Student: The target is an archaeal ribbon-helix-helix protein with a CopG domain: MRTLKSSGSRFPDMTTAVNLSLDQSLIESIDAALSALGTSTRDSILTNLRKKYSMSLQDIPQRMDEFLQALNRLLGYGARVIEKLVIARLVETHEISLSEARGRSLAEVVYLANMNRTTDDRQLVNSS

The starting binder is a nanobody: QVQLQESGGGLVQPGGSLRLSCAASGFHFSDSVMSWVRQAPGEGREWVSDILGSGGLTDYADSVKGRFTIARDNVKNTLYLLMDSLKSDDTAVYYCAKELFSLGRRQRVRIASWGQGTQVTVSS

In silico complex, binder last:
Amino acid sequence: MRTLKSSGSRFPDMTTAVNLSLDQSLIESIDAALSALGTSTRDSILTNLRKKYSMSLQDIPQRMDEFLQALNRLLGYGARVIEKLVIARLVETHEISLSEARGRSLAEVVYLANMNRTTDDRQLVNSS
Amino acid sequence: QVQLQESGGGLVQPGGSLRLSCAASGFHFSDSVMSWVRQAPGEGREWVSDILGSGGLTDYADSVKGRFTIARDNVKNTLYLLMDSLKSDDTAVYYCAKELFSLGRRQRVRIASWGQGTQVTVSS
């Protein structure tokens, strides 16, 4: 009784929801956007990402440029629909503001989100 | 394989100007966030500026705002840093870098690849 996790609630406490990582929020938003096309279509797209691009949902936050390119190759004009749905969910979950989203591509939204969250942690990290 | 080659460094008087260039190959340049990073003698590396793949958005360290301009030419796959009003504190090796483009959970600028650097020396 002393731990108050969100078990049993359809709508978790907003304080608890704020603890979700931004990477996880992006993954969930992409999954929801793909699912809006139907479960069969979602599964087909994810299978193609895995088979043709060696990319899982979990990889996407670290490989945004590759994901956006792959999405365009797989869906053509449909990629724009998915990007808009992802942006809409990021606004709905308060990861970005409506003003950050207006008239912008997903790439622009991510760049602005990185700018707006840069503080004393704007440090260089080697990656391999 | 990512390749980045900087050029345009040199010796310049305080108040002077330089234009740095970086030739890029081996990746989708126009889809990549690109940055300039500098390292002064005896110092760690300092992020200077970056630019979105399209070129539509840019950002700068406070120390260079209003004096430096980052630009890109996506036809020539070339990144630029236009440096005006140079000061002795700008003396450093300047590196062209390809950033990892990710959502802002990573509050640090993450660099995927580096060039070899070009020396800028500002002295009276």

How does it sit?

Tutor: All structures and binding outcomes here are computed, not measured. Numbering runs sequentially along each chain, without an antibody scheme.

The binder's CDR2 gathers around target Tyr111, while CDR1 reaches target Gln69. In CDR3, Phe101 and Leu103 rest against the target's helices, and Val109 and Ile111 pair backbones with a target loop running from Gln123 to Ser127.

Student: Can I make the binder mutation Asp31Phe without losing binding?

Tutor: Yes, predicted binding improves. In CDR1, Asp31 only grazes target Asp65 and Gln69, whereas phenylalanine lies against target Leu68, Gln69 and Asn72. The ring probably covers this helical surface better. Elsewhere, binder Ser32 gains a hydrogen bond to target Asp65, while binder Val109 and Trp114 lose some contact with the target loop. This variant becomes the incumbent.

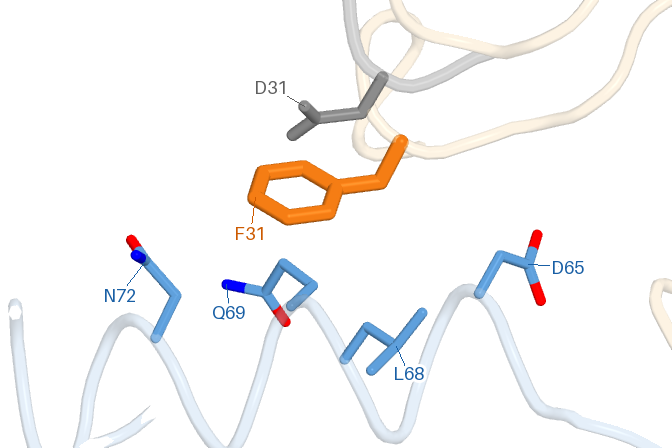
Asp31Phe beside target Leu68, Gln69 and Asn72, with the old side chain gray, the new one orange and target residues blue. Throughout, dashed lines are the polar contacts of just the one model drawn; only those that persist from model to model count as bonds in the text.

Student: Does binding rise after Phe31Ser with Gln107Gly?

Tutor: No, it is predicted to stay about flat. Ser31 gives up the ring's packing, and CDR3 position 107 only brushes the target around Asp121 and Arg122, before and after. The mutations could both be neutral or could offset each other. The incumbent stays.

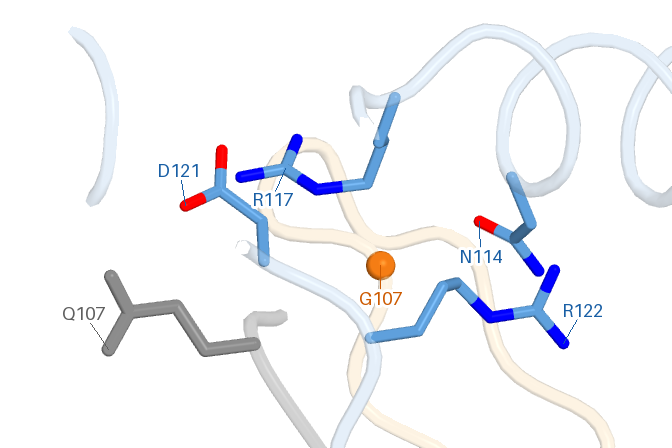
Gln107Gly near target Arg117, Asp121 and Arg122, with the old binder laid onto the new pose.

Student: Does the Phe101Ile variant outperform the incumbent?

Tutor: No, it is predicted to underperform badly. Binder Phe101 nestles among target Met64, Asp65, Ala107, Val110 and Tyr111, and its backbone hydrogen-bonds to that of Met64. The variant has no reliable pose, but a smaller, branched side chain plausibly underfills this largely hydrophobic site.

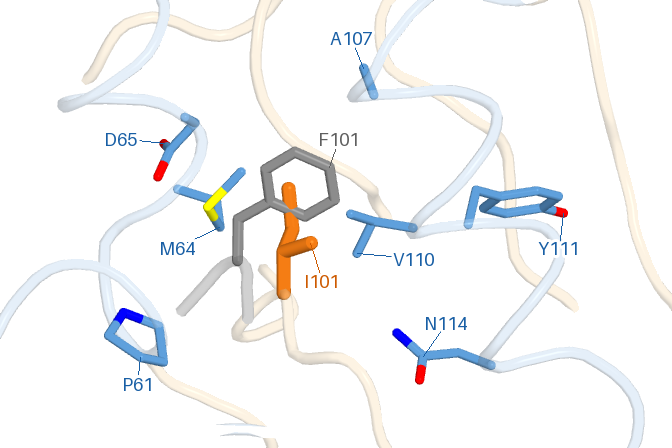
Phe101Ile among target Met64, Ala107, Val110 and Tyr111.

Student: Does His28Thr with Phe101Ile weaken or strengthen the grip?

Tutor: It greatly weakens the predicted grip. In the incumbent, CDR1's His28 leans on target Gln69; the variant cannot be placed with confidence. Phe101Ile is already very costly alone, so we learn only that Thr28 does not rescue it.

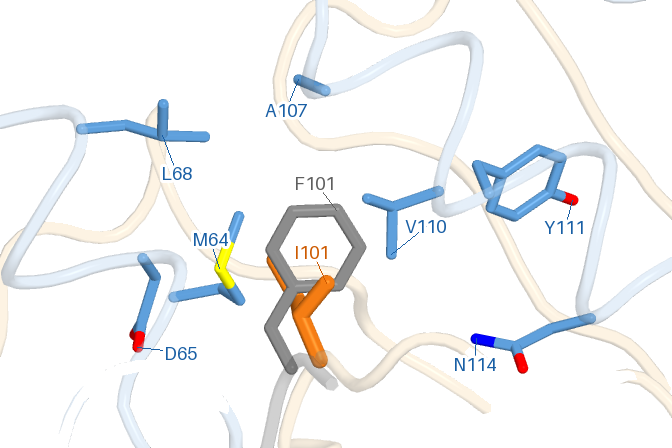
Phe101Ile with target Met64, Leu68, Val110 and Tyr111.

Student: What happens to binding with Phe31Ser alone?

Tutor: It is expected to go down. Packing against target Leu68, Gln69 and Asn72 gives way to glancing contact with Asp65 and Gln69, although binder Val109 regains target Arg122. Since the same mutation holds level alongside Gln107Gly, the glycine probably compensates there.

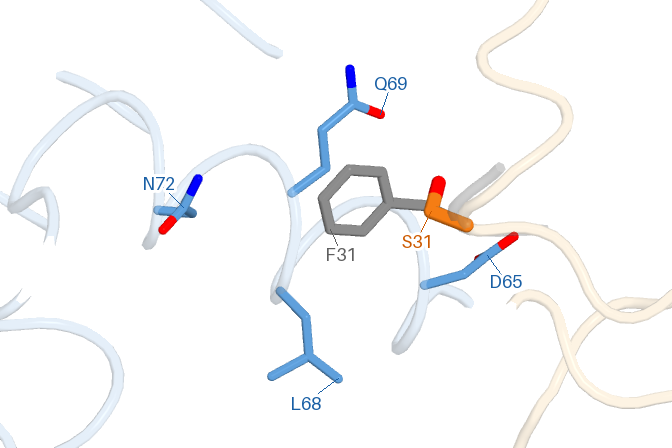
Phe31Ser beside target Asp65, Leu68, Gln69 and Asn72.

Student: Does Phe101Pro with Val109Leu help or hurt?

Tutor: It hurts predicted binding severely, and no trustworthy pose emerges. Binder Val109 only skims target Leu124 and Val125 in the incumbent. Proline at 101 removes both the aromatic ring and the backbone NH, making it the likelier culprit, though the two effects are not separated.

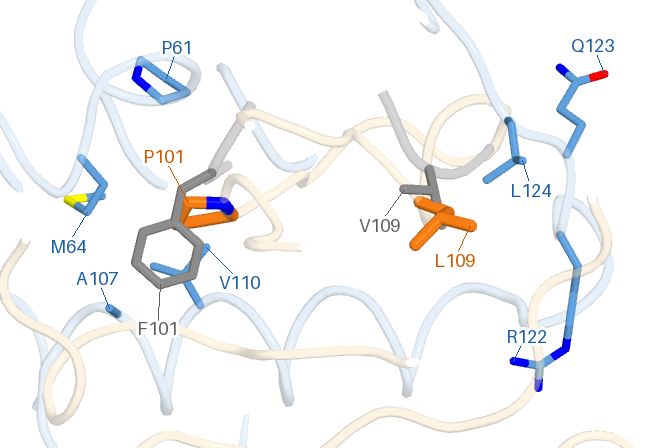
Phe101Pro and Val109Leu with target Met64, Val110, Arg122 and Leu124.

Student: Can I order Leu57Asp with Arg106Ile without risking binding?

Tutor: No, predicted binding drops sharply. CDR2's Leu57 lies against target Glu108, Tyr111 and Leu112, and CDR3's Arg106 against target Asn19. Aspartate would trade hydrophobic packing for a negative charge near Glu108, but the variant's placement is uncertain and either mutation could be responsible.

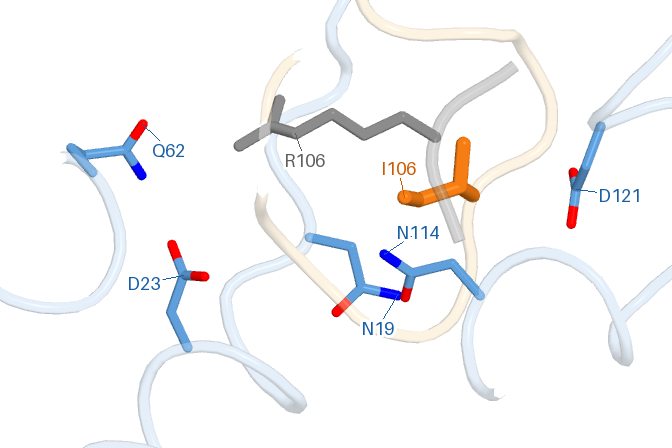
Arg106Ile near target Asn19, Asp23 and Gln62.

Student: Tell me whether binding rises after Phe101Ala.

Tutor: No, computed binding falls steeply, with no dependable pose. A methyl group presumably leaves a gap where the ring sits between target Met64, Val110 and Tyr111. As with isoleucine, being hydrophobic seems insufficient without the size and shape.

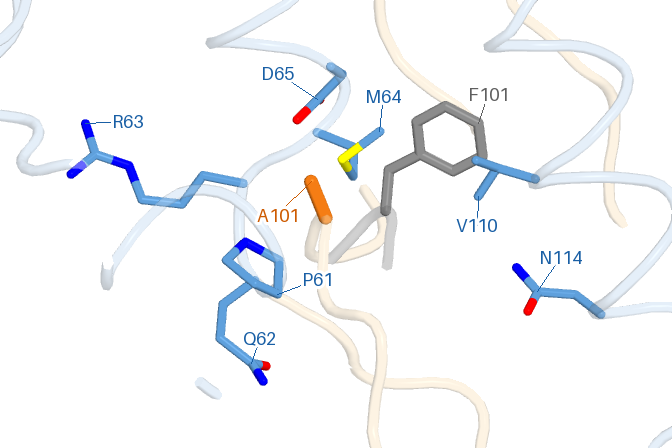
Phe101Ala near target Met64, Asp65 and Val110, with the variant laid onto the incumbent's pose.

Student: Is it fair to say Asp59Phe beats the incumbent?

Tutor: No, it is predicted to fall far behind. CDR2's Asp59 makes a backbone hydrogen bond with target Tyr111 and touches Met115; in the starting design it also forms a salt bridge with target Arg122. The new contacts are unresolved, but lost charge or added bulk could explain the drop.

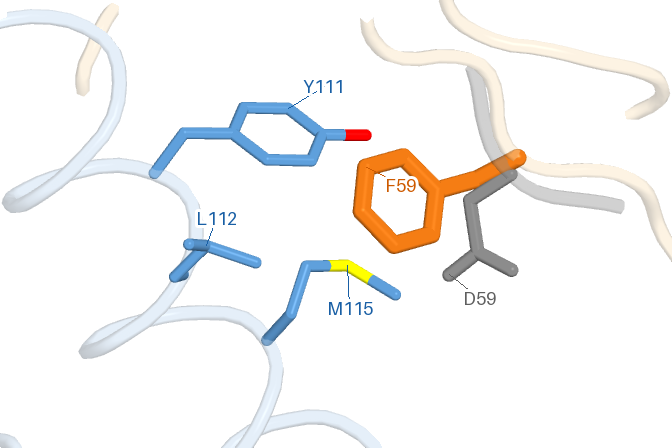
Asp59Phe beside target Tyr111, Leu112 and Met115.

Student: Would Thr58Asn with Glu99Met loosen or tighten the hold?

Tutor: It loosens the modelled hold greatly. CDR2's Thr58 hardly reaches target Tyr111 and Met115, and CDR3's Glu99 only grazes target Asp65. The variant has no convincing pose, and these faint contacts do not explain the loss.

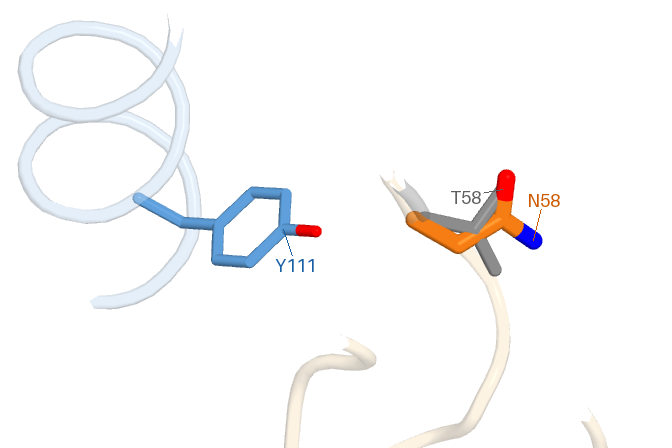
Thr58Asn near target Tyr111, with the variant laid onto the incumbent's pose.

Student: What happens with Leu103Phe and Val109Ile?

Tutor: Predicted binding goes up substantially. Binder Phe103 keeps leucine's contacts with target Leu26 and Val110, and adds Leu22 and a backbone hydrogen bond with Pro61. Binder Ile109 settles against target Arg122 and Leu124 and pairs backbones with Val125, where valine makes only light contact. Both may fill hydrophobic space better, so neither gets sole credit. Both join Phe31 in the new incumbent.

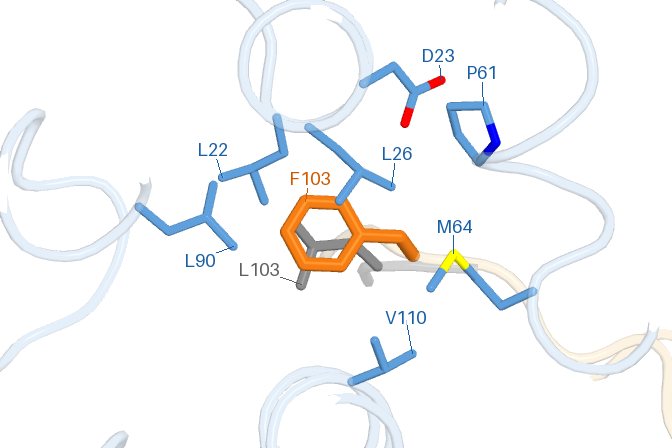
Leu103Phe among target Leu22, Leu26, Pro61 and Val110.

Student: Does Asp59Leu with Ile109Phe help or hurt?

Tutor: It hurts badly in the prediction, leaving no reliable pose. Leucine cannot keep the salt bridge that binder Asp59 makes with target Arg122 in this incumbent, and a ring at 109 might disrupt backbone pairing with target Val125. Either could account for it.

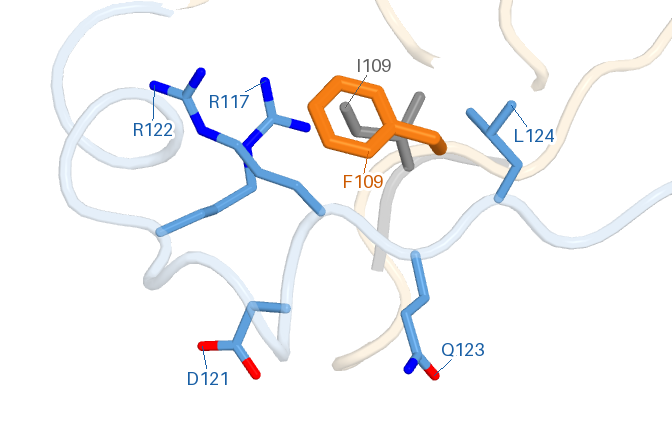
Ile109Phe near target Arg122, Gln123 and Leu124, with the variant laid onto the incumbent's pose.

Student: Can I order Gly56Ser with Gln107Gly and keep binding?

Tutor: Yes, binding is expected to improve. CDR2's Gly56 has no steady target contact, whereas serine hydrogen-bonds to target Glu108. At binder position 107, loose contacts give way to a backbone hydrogen bond with target Gln123, perhaps because glycine bends more freely. Binder Arg110 also gains contact with target Val125. The mutations carry forward together, their shares unknown.

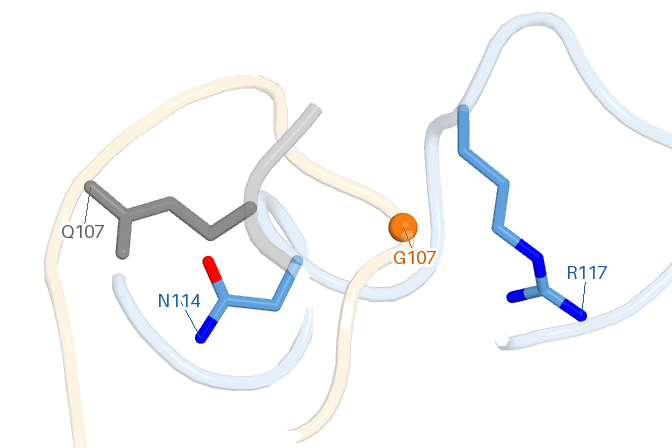
Gln107Gly near target Asn114 and Arg117, with the old binder laid onto the new pose.

Student: Does binding rise after Asp50Gln with Leu52Val?

Tutor: No, predicted binding falls a long way. In CDR2, Asp50 hydrogen-bonds to target Tyr111 and forms a salt bridge with Arg122, while binder Leu52 covers target Ala107, Glu108 and Tyr111. Glutamine lacks the charge and valine has less reach. Both may matter, but there is no credible pose to inspect.

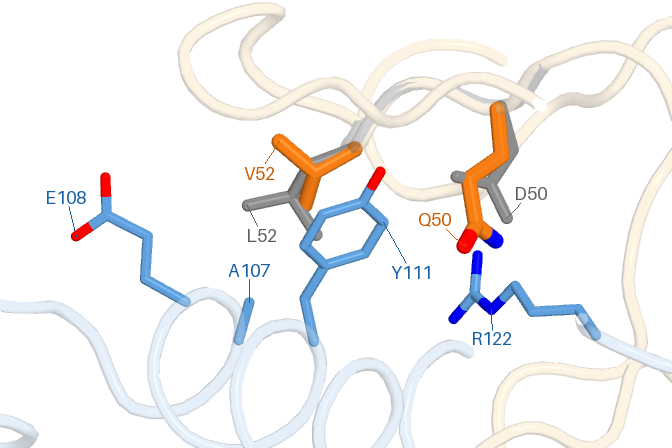
Asp50Gln and Leu52Val near target Ala107, Glu108, Tyr111 and Arg122, with the variant laid onto the incumbent's pose.

Student: Does Phe31Asp with Phe103Leu outperform the incumbent?

Tutor: No, its predicted binding is far weaker. Binder Asp31 loses the packing on target Leu68, Gln69 and Asn72. Binder Leu103 keeps target Leu22, Leu26, Val110 and the Pro61 hydrogen bond, but misses Met64 and Leu90, which the incumbent's ring reaches. Binder Val33 also slips off target Tyr111.

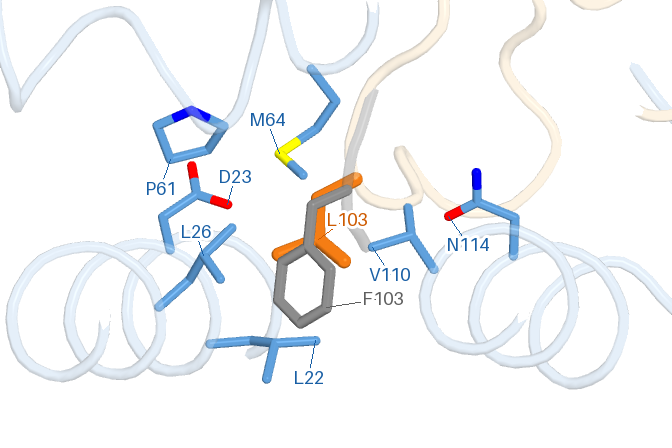
Phe103Leu among target Leu22, Leu26, Pro61, Met64 and Val110.

Student: Does Phe31Ser with Phe103Leu weaken or strengthen the grip?

Tutor: It weakens the computed grip greatly. Ser31 only skims the target helix, and Leu103 again misses target Met64 and Leu90, here also losing the Pro61 hydrogen bond. With neutral serine faring poorly too, lost packing seems a better explanation than charge at 31.

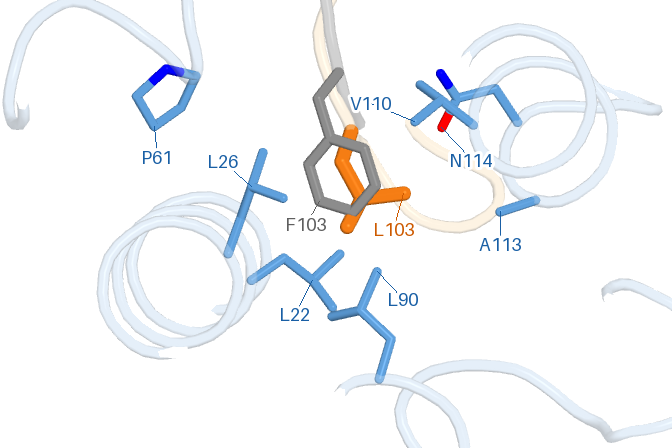
Phe103Leu with target Leu22, Leu26, Pro61, Leu90 and Val110.

Student: What happens to binding with Phe31Pro and Ala112Tyr?

Tutor: It is predicted to go down. Binder Pro31 only brushes target Asp65 and Gln69. In CDR3, Tyr112 gains a backbone hydrogen bond with target Ser127 where alanine has no steady contact, but that apparently does not make up for the missing ring at 31.

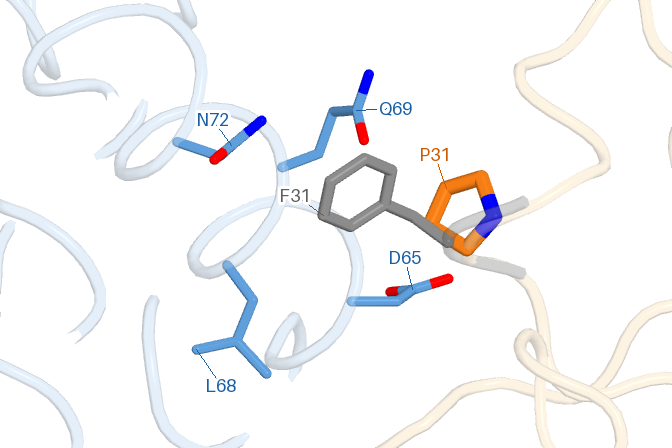
Phe31Pro beside target Asp65, Leu68, Gln69 and Asn72.

Student: Which design is best overall?

Tutor: The one carrying Asp31Phe, Gly56Ser, Leu103Phe, Gln107Gly and Val109Ile. It is predicted to bind far better than the start, with a confidently modelled interface.

Its sequence is: QVQLQESGGGLVQPGGSLRLSCAASGFHFSFSVMSWVRQAPGEGREWVSDILGSGSLTDYADSVKGRFTIARDNVKNTLYLLMDSLKSDDTAVYYCAKELFSFGRRGRIRIASWGQGTQVTVSS

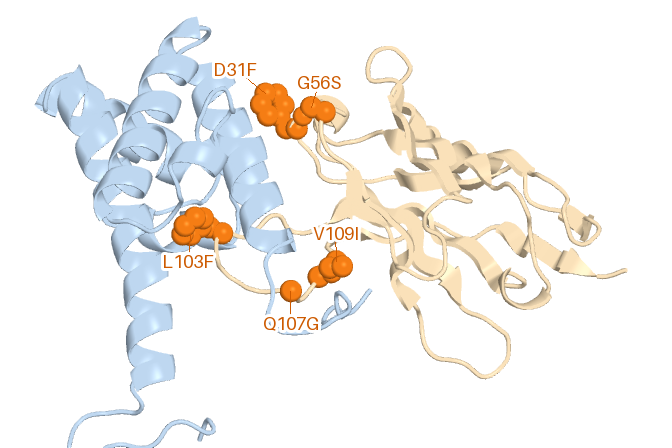
The final complex, with the target pale blue, the binder pale orange and side chains that differ from the start as orange spheres.

Student: What does this target want from a binder?

Tutor: The predictions favor phenylalanine at three binder positions: 31 against target Leu68, Gln69 and Asn72; 101 between target Met64, Val110 and Tyr111; and 103 among target Leu22, Leu26 and Leu90. Single mutations support 31 and 101, while the evidence for 103 comes from pairs.

In CDR2, they favor aspartates at 50 and 59 facing target Arg122, leucines at 52 and 57 around target Tyr111, and serine at 56 beside target Glu108. Along the target loop, they favor backbone pairing through binder Gly107 and Ile109. Most of these preferences also rest on paired mutations.

Avoid shrinking the three rings, replacing Asp59 with a hydrophobic residue, or disturbing the charges and packing around target Tyr111.